User: The target is an Immunity protein 30 domain-containing protein from Encephalitozoon. The site mixes oily side chains with charged ones, so a binder must cover the former while leaving the latter a partner or access to water. How does this 65-residue minibinder meet it?

Target: MGSTQHREIGKIRKILSNLESRVNVKDSLAEFRDMMLLDSDNDLIILVLQRVHNILHTSHNSEYIEILLDIVHSEEAFDELFKIILNFASGMDLGKIMAKLKNANELMIFKYLKEIKNSGLFNGLSKEMDKRYVEILDTLE

Starting binder: SKKIKKVKKLVKEFEKLYIKFVKEKIEKGELSEKVINEIIFYGEILELHKRLYNLLVRKYKEENQ

Reply: All structures and outcomes here are computed predictions, not assay results. The binder's first helix runs along the target from Leu125 to Leu140, and its second also reaches Leu94, Met98, Ile109 and Phe122. Throughout, residues numbered above 65 are the target's, and the rest are the binder's.

User: What does L10F+L55V+L56R do to complex formation?

Reply: It is predicted to be strongly disfavoured, so the starting design stays. Binder Leu10 rests against target Arg132, Glu135 and Ile136, Leu55 meets Glu106, and Leu56 grazes Leu140. The variant has no reliable placement, and the blame cannot be divided among its mutations.

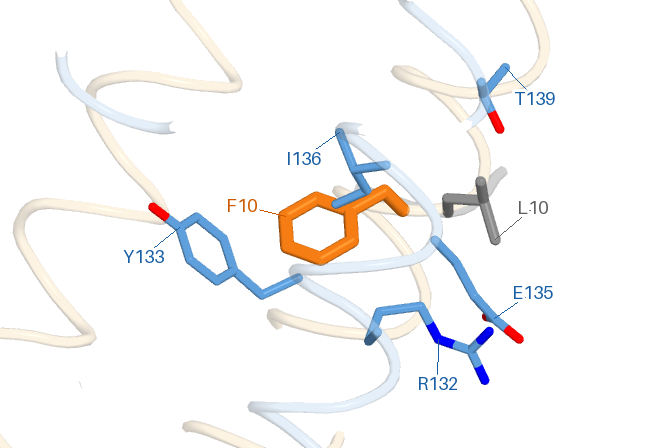
L10F laid onto the earlier design's pose, with the old side chain gray, the new one orange, and target residues including Arg132, Glu135 and Ile136 blue. Throughout, dashed lines are the polar contacts of just the one model drawn; the description keeps to bonds found in a majority of the models.

User: What is the effect of V7L+L55N+K59Y?

Reply: Negative, by prediction, and the step is dropped. Binder Val7 sits against target Thr139 and Leu140, while Lys59 has no lasting contact. Leucine might crowd position 7, or asparagine might be too polar at 55, but the modelled complex is too uncertain to tell.

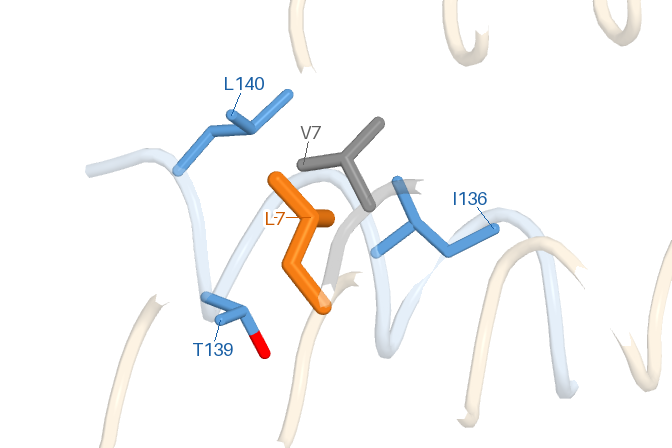
V7L with target Ile136, Thr139 and Leu140.

User: If L55F is the only difference, does binding remain the same?

Reply: No, it is predicted to increase, making this the best design so far. On the second helix, Phe55 keeps leucine's contact with target Glu106 and also reaches Leu107, plausibly because the ring offers more nonpolar surface. Nearby, binder Leu48 picks up Leu101, and Arg51 gains a hydrogen bond to the Ala104 backbone.

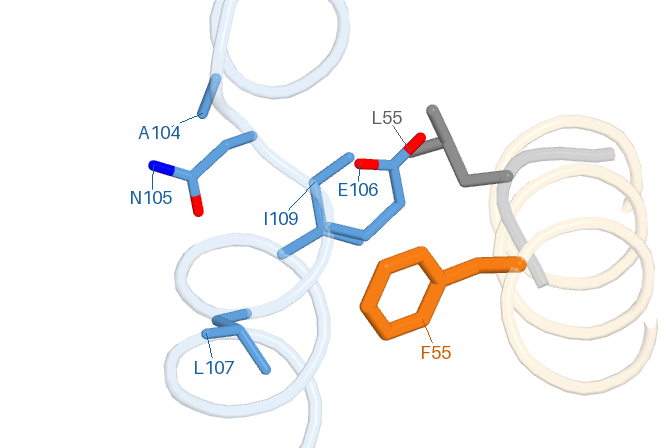
L55F with target Ala104, Glu106 and Leu107.

User: Is a variant adding L10F+L48N worth synthesizing for tighter binding?

Reply: No, it is expected to bind far worse and is not kept. Binder Leu48 nestles among target Leu101, Lys102, Ile109 and Leu113, where burying asparagine's polar amide would probably be costly. However, no trustworthy pose emerges, and Phe10 may share the responsibility.

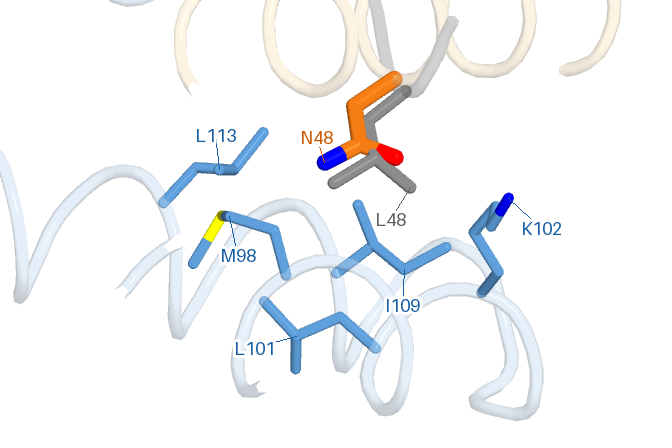
L48N laid onto the earlier design's pose, with target Leu101, Ile109 and Leu113.

User: Is the target bound less tightly after K6E+L10A+F21W?

Reply: Yes, much less tightly in the prediction, so L55F alone carries forward. Along the first helix, Lys6 touches target Thr139, Leu10 meets Glu135 and Ile136, and Phe21 covers Leu125, Ser126 and Met129. A charge reversal, a truncation and a larger ring arrive together, and their new contacts cannot be reliably assigned.

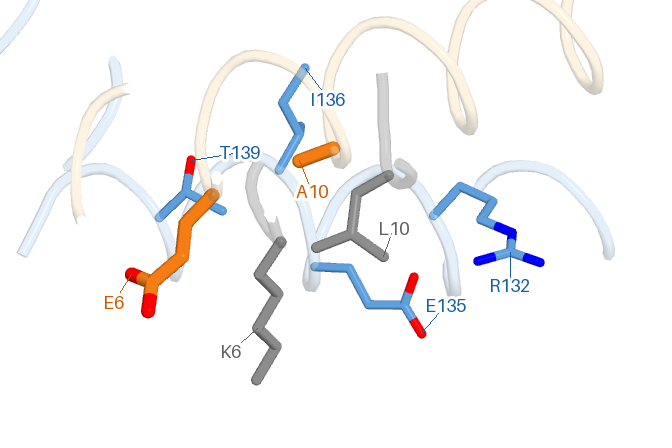
K6E+L10A with target Glu135, Ile136 and Thr139.

User: Predict how K34E+F41M+E47Q affects complex formation.

Reply: It is predicted to be favoured, and all three second-helix mutations join the best design so far. Glu34 touches target Leu125, as lysine does. Met41 retains Leu94 and Phe122 while trading Met98 for Gly95, and Gln47 makes a new hydrogen bond to Lys102. Flexible methionine may fit better than a rigid ring, though this step alone cannot assign credit.

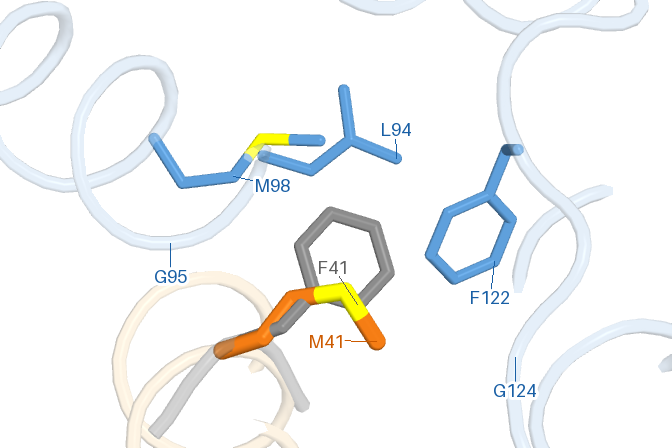
F41M with target Leu94, Gly95 and Phe122.

User: What is the verdict on F55Y?

Reply: Negative, as computed, so Phe55 stays. Tyrosine touches the same target residues, Glu106 and Leu107, but its hydroxyl may be awkward to accommodate there. Elsewhere, binder Glu44 loses Ala99, Leu48 loses Met98, and Lys3 gains backbone hydrogen bonds, so the cause is uncertain.

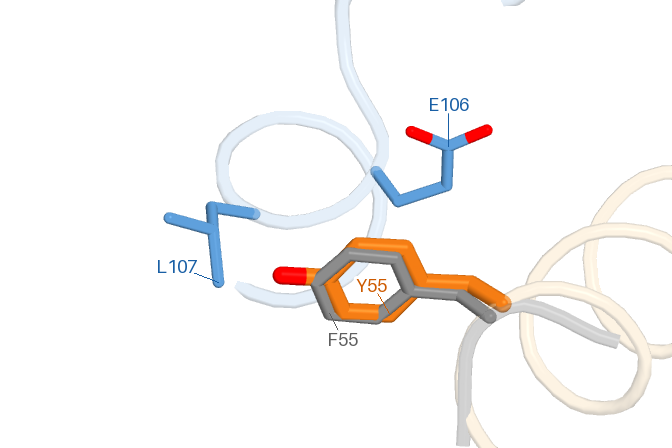
F55Y with target Glu106 and Leu107.

User: Does binding stay the same with only L52F?

Reply: No, it is predicted to fall sharply, and Leu52 is retained. This second-helix leucine fits among target Glu106, Ile109, Phe110 and Leu140. Phenylalanine exchanges Ile109 for Leu107, while binder Glu44 loses its salt bridge to Lys102. The ring is probably too bulky here and shifts the helix.

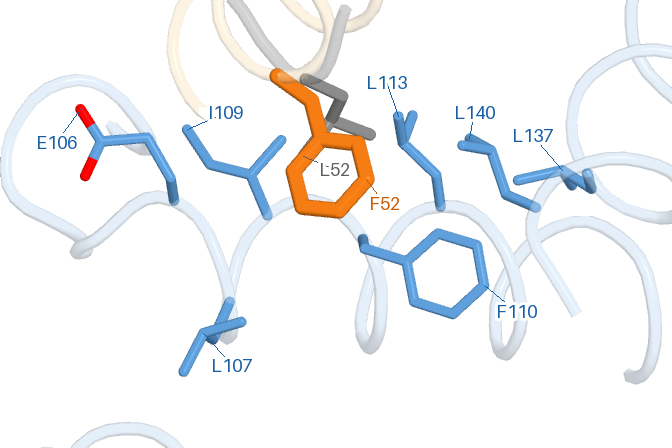
L52F with target Leu107, Ile109, Phe110 and Leu140.

User: If I want tighter binding, is M41F worth making?

Reply: No, predicted binding is worse, so Met41 stays. The restored ring touches target Met98 instead of Gly95, and binder Ile45 loses its own contact with Met98. This isolated reversal supports methionine as a contributor to the earlier gain, perhaps because it leaves its neighbours room to settle.

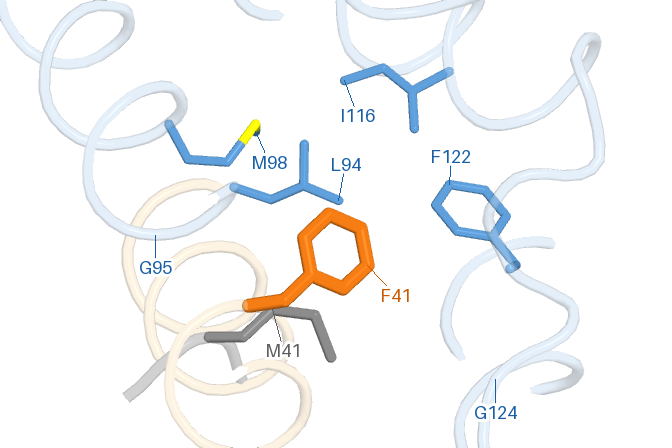
M41F with target Leu94, Gly95, Met98 and Phe122.

User: Does F21Q loosen the hold on the target?

Reply: Yes, greatly, according to the prediction, and it is discarded. Gln21 still reaches target Ser126 and Met129 and adds Leu125, but a polar amide is probably a poor replacement for an aromatic face against methionine. Binder Glu34 and Glu38 also lose contacts with the target loop, including Glu38's hydrogen bond to the Leu125 backbone.

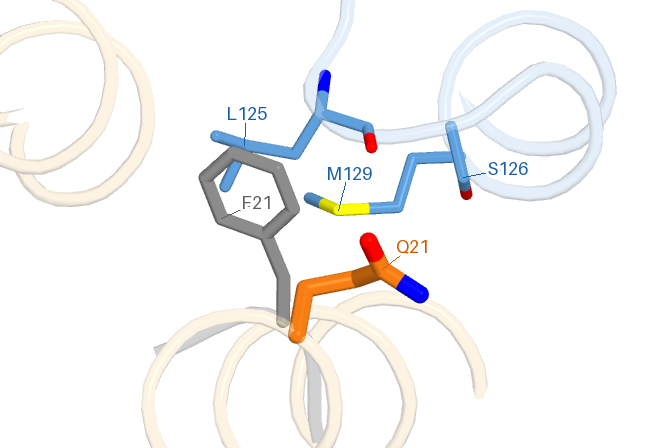
F21Q with the old binder laid onto the new pose, beside target Leu125, Ser126 and Met129.

User: What happens to complex formation with E34K?

Reply: It is predicted to be essentially unaffected, and Glu34 remains. Either side chain lies against target Leu125, suggesting that the sign of the charge matters little here. Binder Gln47's hydrogen bond to Lys102 disappears without evident cost, so that bond looks dispensable.

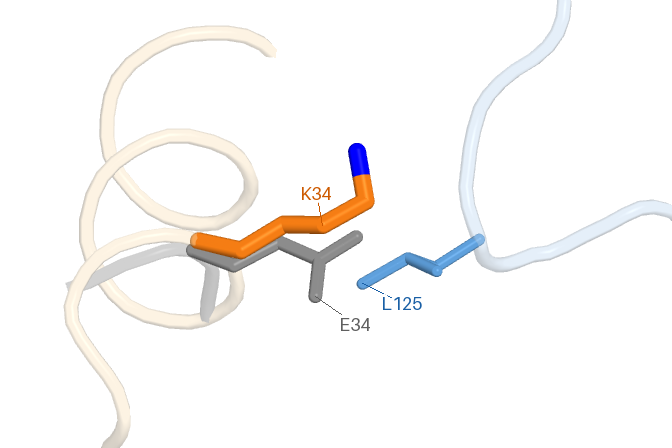
E34K with target Leu125.

User: How does M41L affect binding?

Reply: Neutral is the prediction, so the design keeps Met41. Leucine holds on to target Leu94 and Phe122 while giving up Gly95. This patch appears to accept either nonaromatic, oily side chain, with no special need for sulfur.

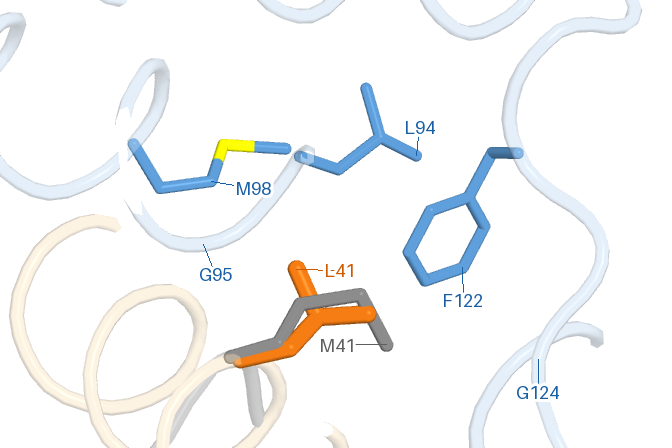
M41L with target Leu94, Gly95 and Phe122.

User: With L10M as the sole change, is binding unchanged?

Reply: No, modelled binding decreases, and Leu10 stays. Methionine keeps target Glu135 and Ile136 but touches Thr139 in place of Arg132. Branched leucine may fill this space better, with less flexibility to surrender on binding.

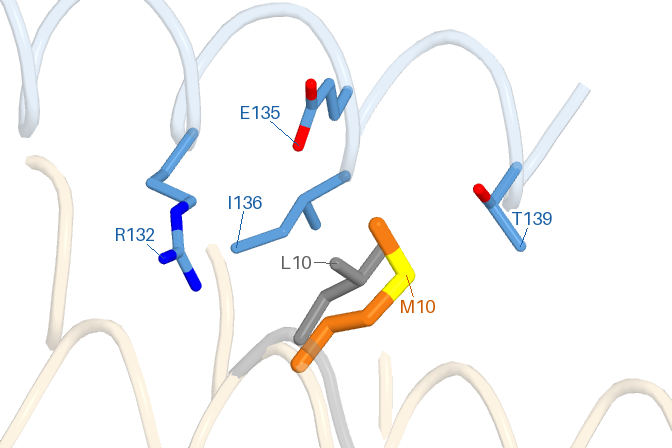
L10M with target Arg132, Glu135, Ile136 and Thr139.

User: Is K3G+I40K worth synthesizing for higher affinity?

Reply: Yes, likely so: predicted binding improves, and this becomes the best design so far. Near the start of the first helix, Lys3 only brushes target Thr139, Leu140 and Glu141, and Gly3 just grazes Thr139. Position 40, on the second helix, makes no consistent contact as either residue. The contacts do not explain the gain.

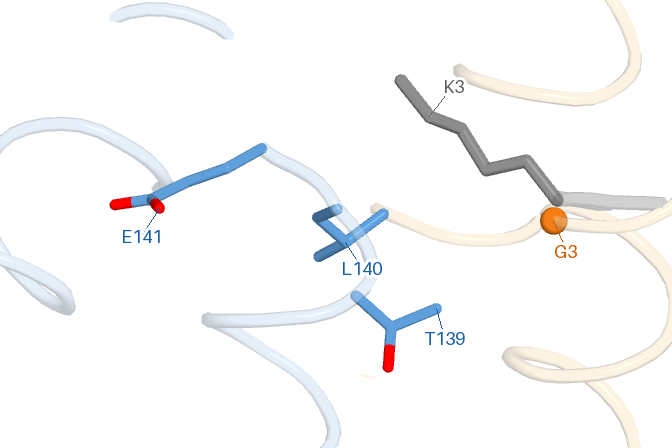
K3G with target Thr139, Leu140 and Glu141.

User: Is the target held less tightly after G3K?

Reply: Yes, far less tightly by prediction, so Gly3 stays. That is despite Lys3 touching target Leu140 and hydrogen bonding to its backbone. Meanwhile, binder Met41, Glu44 and Ile45 lose Gly95, Ala99 and Met98, respectively, so engaging this end may draw the second helix away. The reversal indicates that glycine matters, at least with Lys40 present.

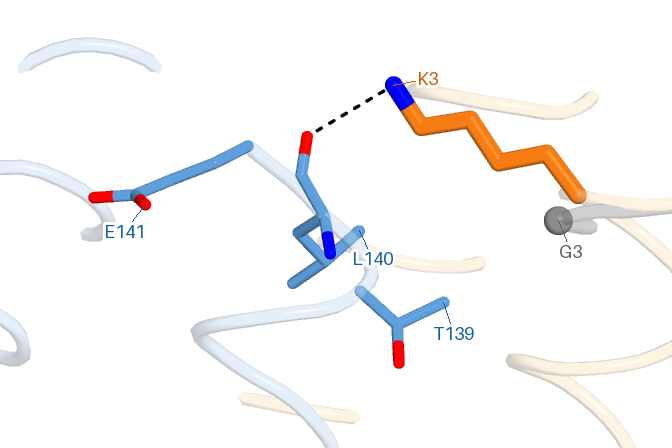
G3K with target Thr139, Leu140 and Glu141.

User: What do you expect M41Y to do to complex formation?

Reply: It is predicted to be strongly disfavoured, and the mutation is not kept. Like phenylalanine, Tyr41 contacts target Leu94, Met98 and Phe122 and misses Gly95. Leucine also misses Gly95 without penalty, so ring bulk is the likelier problem, perhaps compounded by a hydroxyl in oily surroundings.

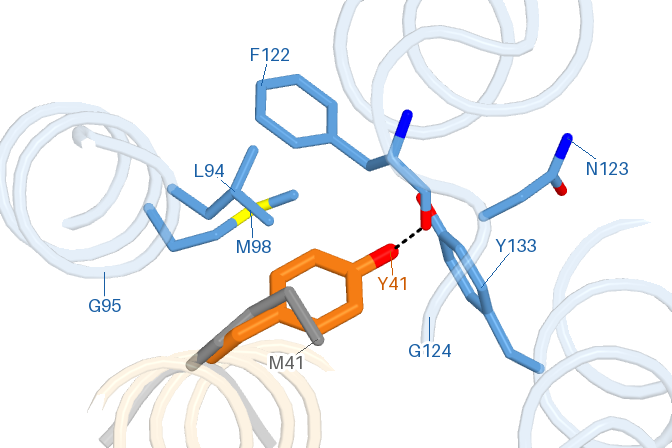
M41Y with target Leu94, Gly95, Met98 and Phe122.

User: Which design is best overall?

Reply: The one carrying K3G+K34E+I40K+F41M+E47Q+L55F. It is predicted to bind far better than the start, with a confidently modelled interface.

Final binder: SKGIKKVKKLVKEFEKLYIKFVKEKIEKGELSEEVINEIKMYGEILQLHKRLYNFLVRKYKEENQ

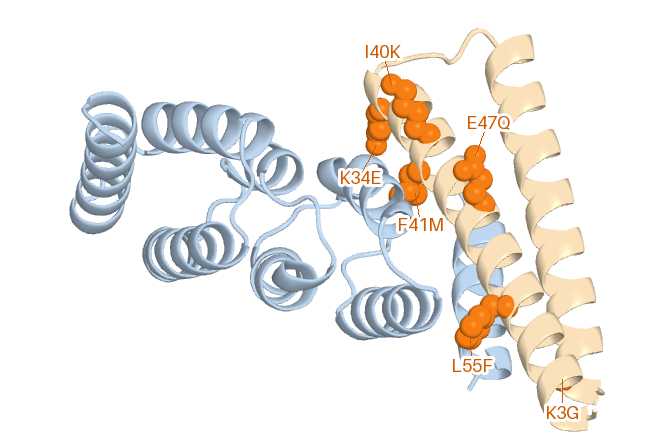
The whole final complex, with the target pale blue, the binder pale orange and side chains that differ from the start as orange spheres.

User: What does this target want from a binder?

Reply: The predictions favour closely fitted nonpolar side chains on both helices. On the first, Leu10 lies against target Ile136, while Phe14, Leu17, Tyr18 and Phe21 surround Met129. On the second, they favour methionine or leucine at 41 against Leu94 and Phe122, leucines at 48 and 52 around Ile109, and phenylalanine at 55 reaching Leu107. The case for Leu48 rests only on its contacts and a combined step.

Polar contacts, not tested by mutation, complete the modelled interface. Binder Glu13, Glu44 and Arg51 pair with target Arg132, Lys102 and Glu106, respectively, and Glu38 and Tyr42 hydrogen bond to the loop backbone at Leu125.

The predictions also prefer glycine to lysine at 3 and accept either charge at 34. They argue against aromatic rings at 41 and 52, methionine at 10, glutamine at 21 and tyrosine at 55.